User: The target is an ABM domain-containing protein, with this sequence: MTTSSTAVTVIARLRAAPGQEAAVRRQALSLVAPALAEPGCLSYRPYEDPLEPGSWIVVEEWTDRAAFDAHLRSPHLAAAMAAGPELLSGPPQETVLVRAD

The starting binder is this nanobody: QVQLVESGGGMVQPGGSLRLSCAASGFTFDEYWMSWVRRAPGKGPEWVSTINTDGGIMYYADSVKGRFTISRDNAKNTLYLQMNSLKPEDTALYYCARGGKFYTDTDALDYWGQGTQVTVSS

How does it sit on the target?

Model: All structures here, and the effect of each substitution, come from computation rather than measurement. Numbering runs sequentially along each chain, with no antibody scheme.

The binder's Trp33 in CDR1 and Ile57 in CDR2 rest on target Met81, in a helix. Binder Trp47, Thr50 and Tyr59 gather around Pro91 in the following target loop. CDR3 stretches from that loop across the target's strand residues Gln93 and Glu94 to Leu72 in another helix.

User: What do Ile57Tyr and Tyr59Ile do together?

Model: Ile57 lies against target Met81 and Pro85, while Tyr59 covers Gly84, Pro85, Gly90 and Pro91. The swap is predicted to impair binding severely. The variant cannot be placed reliably, so its contacts are unknown. The ring and the branched chain may each need their own spot.

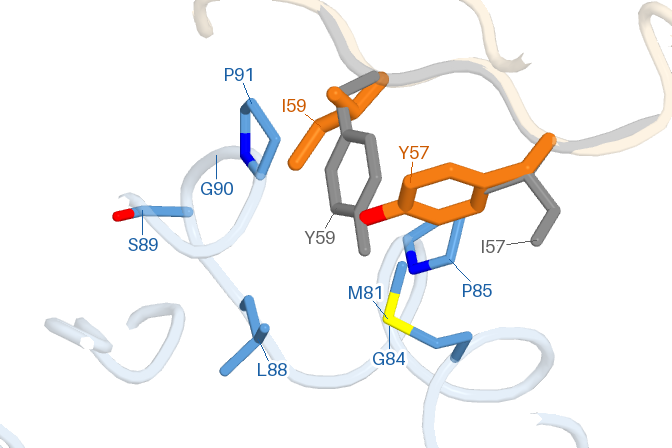
Ile57Tyr and Tyr59Ile are overlaid on the parent pose, with old side chains gray, new ones orange, and target residues including Met81, Pro85 and Pro91 blue. Dashes in these pictures mark polar contacts in a single prediction; a bond that most other predictions lack is treated as absent in the text.

User: And Trp33Tyr with Tyr59Val?

Model: Trp33 touches target Met81, and Tyr59 spans the helix end and loop. This variant comes out far behind in the prediction, with no dependable pose. Both side chains shrink, so lost packing at either is plausible.

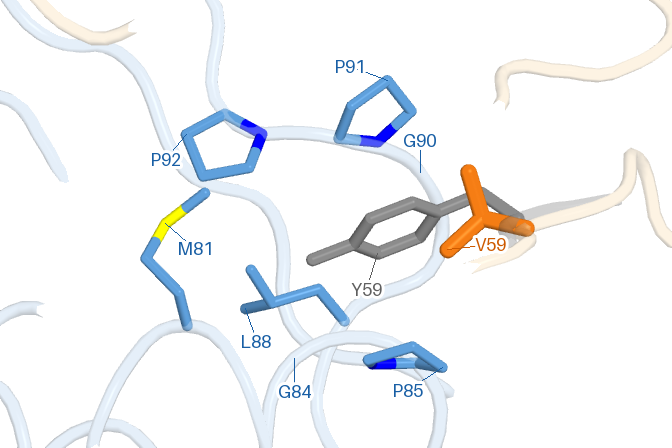
Tyr59Val is overlaid on the parent pose near target Gly84, Pro85 and Pro91.

User: What about Thr104Pro in CDR3?

Model: Thr104 sits against target Pro91 and Pro92. Proline is predicted to improve binding, and this variant becomes the parent sequence, the base for further substitutions. It keeps those contacts and adds target Met81. Its nonpolar ring probably suits this hydrophobic patch and may stiffen CDR3.

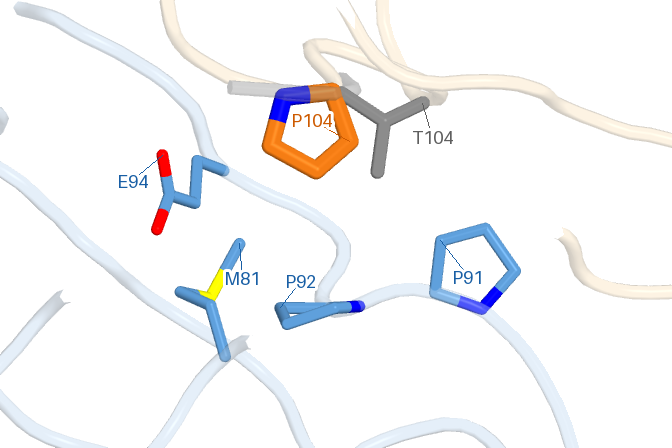
Thr104Pro is shown with target Met81, Pro91, Pro92 and Glu94.

User: How does Thr106Val fare?

Model: In this parent, Thr106 only grazes target Gln93. The substitution is predicted to be harmless but offers no gain, so threonine stays. Valine, similar in size, lies against target Pro91 and Gln93, perhaps offsetting the missing hydroxyl with packing.

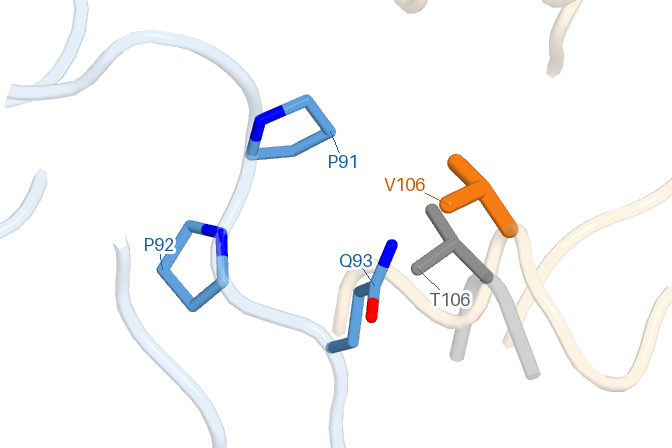
Thr106Val is shown beside target Pro91, Pro92 and Gln93.

User: And Met58Pro in CDR2?

Model: Met58 makes only glancing contact with target Pro85. The substitution is expected to reduce affinity and is dropped. Proline's contact is just as faint, so the contacts do not explain the loss.

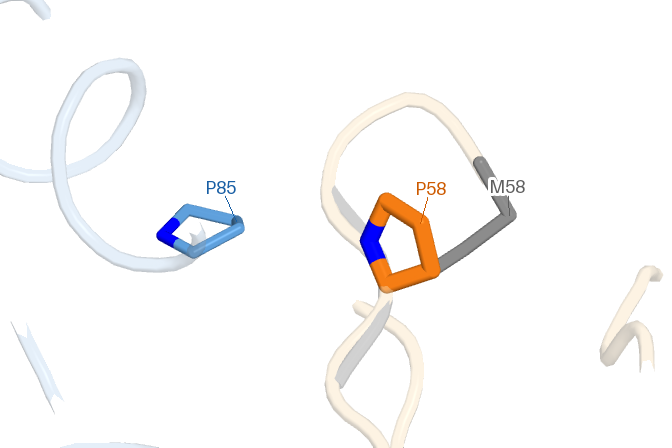
Met58Pro is shown next to target Pro85.

User: What happens with Tyr59Asp and Asp105Leu?

Model: Tyr59 covers the target's glycine and proline patch, while Asp105 brushes target Glu94. The pair is predicted to be very harmful, and no trustworthy pose emerges. Putting a charge on that largely nonpolar patch is a likely cause, though Leu105 may contribute.

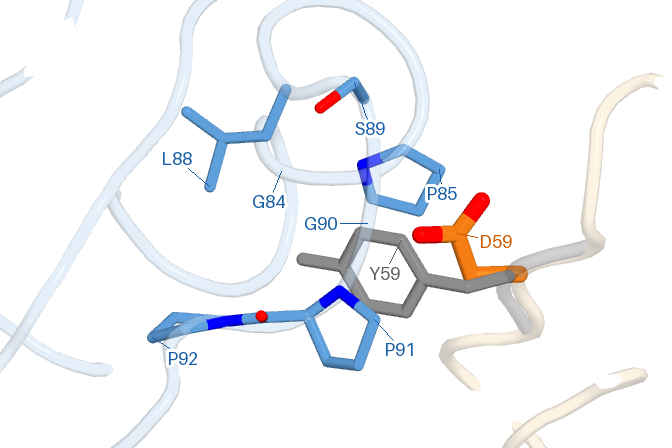
Tyr59Asp is overlaid on the parent pose near target Gly84, Pro85, Gly90 and Pro91.

User: What about Lys101Trp with Asp105Arg?

Model: Lys101 lightly touches target Arg65 and Leu72, as Asp105 does Glu94. Together the substitutions are expected to reduce affinity sharply, so the parent sequence stands. The variant's placement is uncertain. Bulkier side chains might disturb CDR3, but neither can be blamed alone.

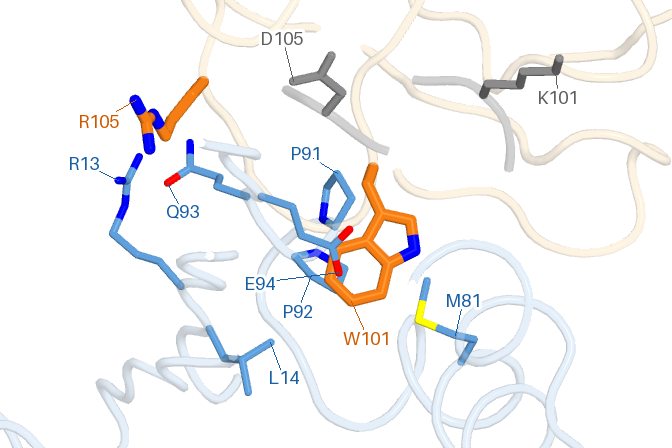
Lys101Trp and Asp105Arg are overlaid on the parent pose, with target residues including Met81, Gln93 and Glu94.

User: What does Phe102Gly do?

Model: Phe102 leans on target Leu72. The glycine variant comes out ahead in the prediction and becomes the parent sequence. Glycine hardly reaches Leu72, so its own contacts do not account for the gain. Less bulk or a freer backbone may let neighboring residues settle better.

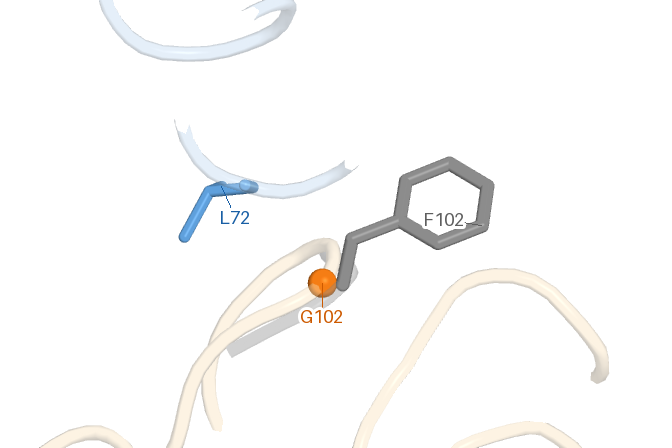
Phe102Gly is shown beside target Leu72.

User: And Pro104Leu?

Model: Pro104 nestles against target Met81, Pro91 and Pro92, and its backbone now hydrogen bonds to that of Glu94. Leucine is predicted to impair binding. It keeps the bond and the proline contacts, and binder Asp105 gains packing with Glu94, but position 104 loses Met81. The compact ring probably fits better.

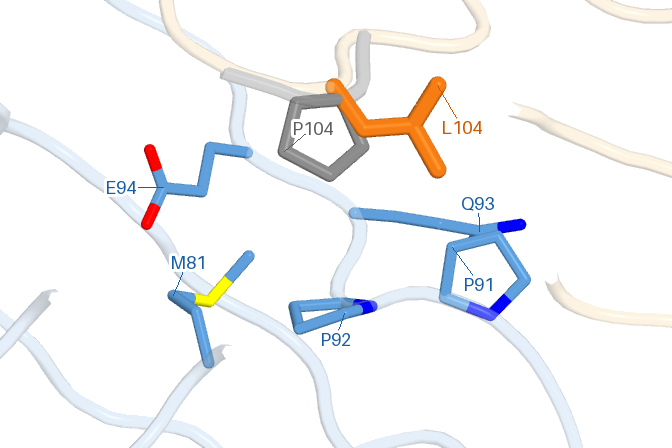
Pro104Leu is shown with target Met81, Pro91, Pro92 and Glu94.

User: How about Tyr103Thr?

Model: Tyr103 lies across target Phe68, Leu72, Glu94 and Val96, bridging helix and strand. The prediction puts this variant far behind. Threonine retains Leu72 and hydrogen bonds to Glu94 but loses Phe68 and Val96, and the backbone bond to Glu94 shifts from binder Pro104 to Asp105. A small polar group apparently cannot replace the ring's broad hydrophobic cover.

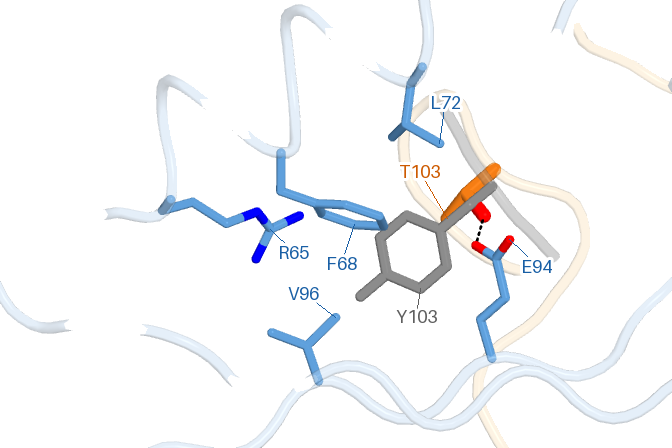
Tyr103Thr is shown among target Phe68, Leu72, Glu94 and Val96.

User: What does Pro104Arg do?

Model: Proline holds the target's Met81, Pro91 and Pro92 patch and the backbone of Glu94. Arginine is predicted to be harmful. It forms salt bridges with target Glu60 and Glu94 and touches Leu72 and Leu77, but leaves the original patch. Binder Tyr103 also trades Glu94 and Val96 for target Arg73. The charge pairs seem not to repay that rearrangement.

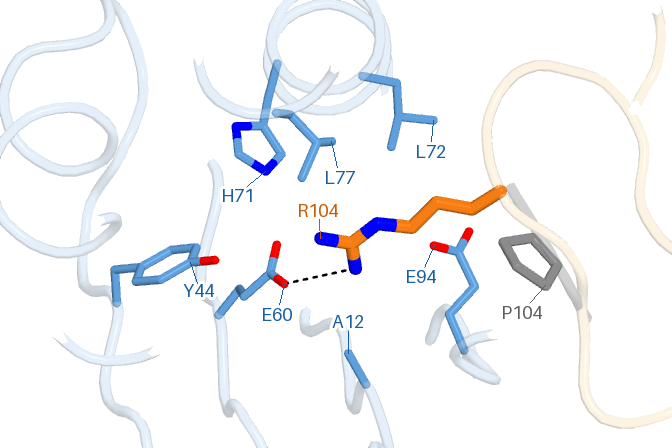
Pro104Arg is shown with target Glu60, Leu72, Leu77 and Glu94.

User: What about Met58Pro together with Asp105Arg?

Model: Met58 and Asp105 only skim target Pro85 and Glu94, respectively. The combination is expected to enhance affinity, and both substitutions enter the parent sequence.

Pro58 remains peripheral, while Arg105 lies against target Thr95. Binder Tyr59 adds target Pro92, and Lys101 and Thr106 gain backbone hydrogen bonds to target Arg65 and Gln93. Meanwhile binder Trp47 loses Gly90, and Thr50 and Pro104 lose Pro91. Arginine may seat CDR3 better along the strand, but no variant isolates it, and proline could behave differently in this background.

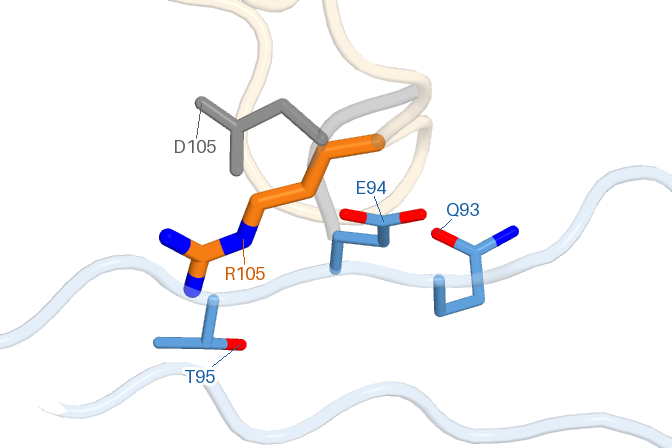
Asp105Arg is shown beside target Gln93, Glu94 and Thr95.

User: And Arg105Asp with Thr106Ser?

Model: Arg105 rests on target Thr95, and Thr106 hydrogen bonds to Gln93 through backbone and side chain. This pair comes out behind in the prediction. Aspartate gives up Thr95, and serine still bonds to Gln93 but loses the backbone link. A looser hold on the strand, perhaps with repulsion between Asp105 and target Glu94, could be responsible.

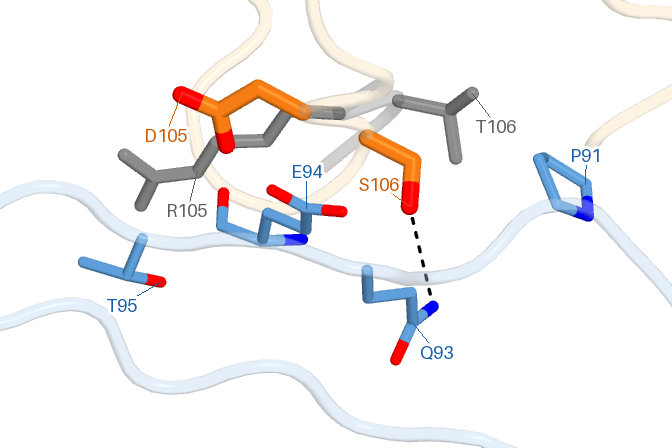
Arg105Asp and Thr106Ser are shown with target Gln93, Glu94 and Thr95.

User: How does Pro104Tyr fare?

Model: Here Pro104 touches target Met81, Pro92 and Glu94 and bonds to the Glu94 backbone. Tyrosine is predicted to impair binding greatly. The backbone bond survives, but the side chain moves to target Pro91 and Gln93, and binder Lys101 loses its bond to Arg65. The ring is probably too large for proline's niche.

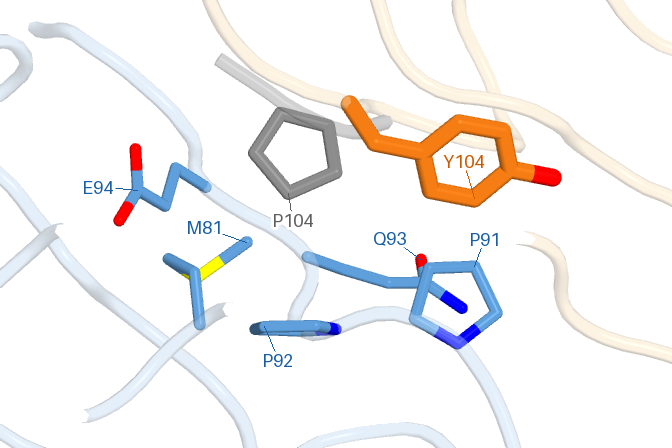
Pro104Tyr is shown with target Met81 and Pro91 through Glu94.

User: What about Thr106Leu?

Model: Thr106 is hydrogen bonded to target Gln93. Leucine is expected to reduce affinity substantially. It meets target Pro91 and Gln93 and keeps the backbone bond, but cannot make the side-chain one. Valine is tolerated in an earlier parent where threonine scarcely reaches Gln93, so the cost here may reflect extra bulk, a hydroxyl that now matters, or both.

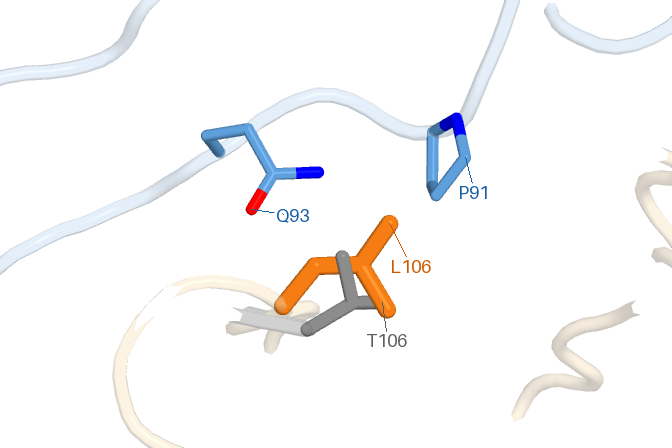
Thr106Leu is shown beside target Pro91 and Gln93.

User: And Arg105Gln with Thr106Glu?

Model: The parent residues engage target Thr95 and Gln93. The pair is predicted to be harmful and is not kept. Glu106 forms a salt bridge with target Arg13 but no longer hydrogen bonds to Gln93, Gln105 leaves Thr95, and binder Pro104 loses Met81. Again, a new charge pair appears to be worth less than the lost fit.

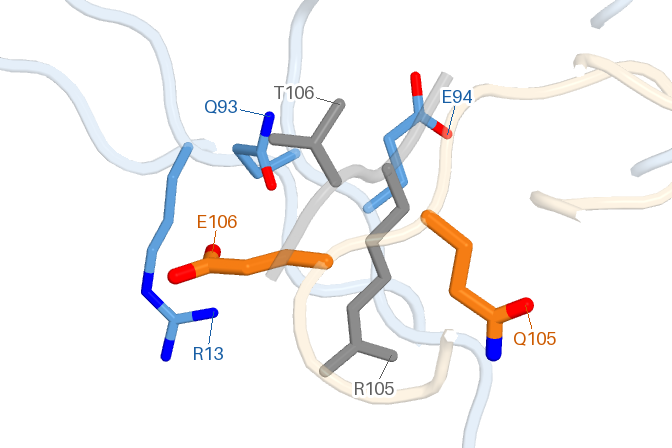
Arg105Gln and Thr106Glu are shown near target Arg13, Gln93 and Glu94, with the parent overlaid on the variant's pose.

User: Which design ranks highest overall?

Model: The variant carrying Met58Pro, Phe102Gly, Thr104Pro and Asp105Arg comes out far ahead of the start in the prediction, with a confidently modelled interface.

Its sequence is: QVQLVESGGGMVQPGGSLRLSCAASGFTFDEYWMSWVRRAPGKGPEWVSTINTDGGIPYYADSVKGRFTISRDNAKNTLYLQMNSLKPEDTALYYCARGGKGYPRTDALDYWGQGTQVTVSS

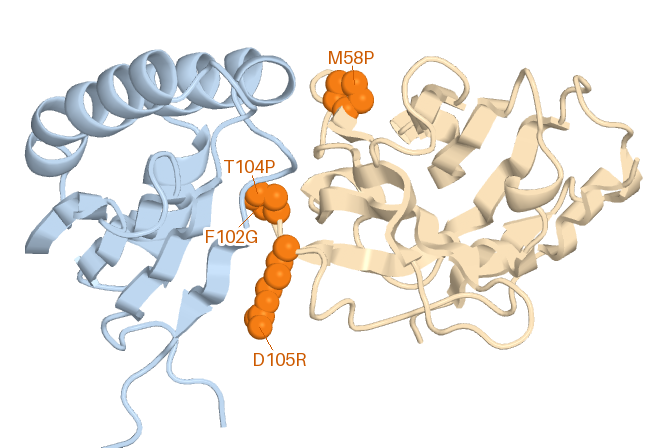
The final complex is shown with the target pale blue, the binder pale orange, and side chains that differ from the start as orange spheres.

User: What does this target want from a binder?

Model: The predictions favor close hydrophobic packing combined with hydrogen bonds along the target's strand. Binder position 103 suits a broad aromatic side chain over target Phe68, Leu72 and Val96. Position 104 suits proline, the only residue tried there that reaches target Met81. Ile57 and Tyr59 cover the helix end and loop, supported by Trp47, although the evidence for keeping that pair comes only from double substitutions.

Along the strand, the predictions prefer Arg105 against target Thr95 and the small, hydroxyl-bearing Thr106 at Gln93. They also favor glycine over phenylalanine at 102, while Pro58 is supported only alongside Arg105. They argue against shrinking the tyrosines, adding bulk at 104 or 106, and gaining salt bridges at the expense of existing packing and hydrogen bonds.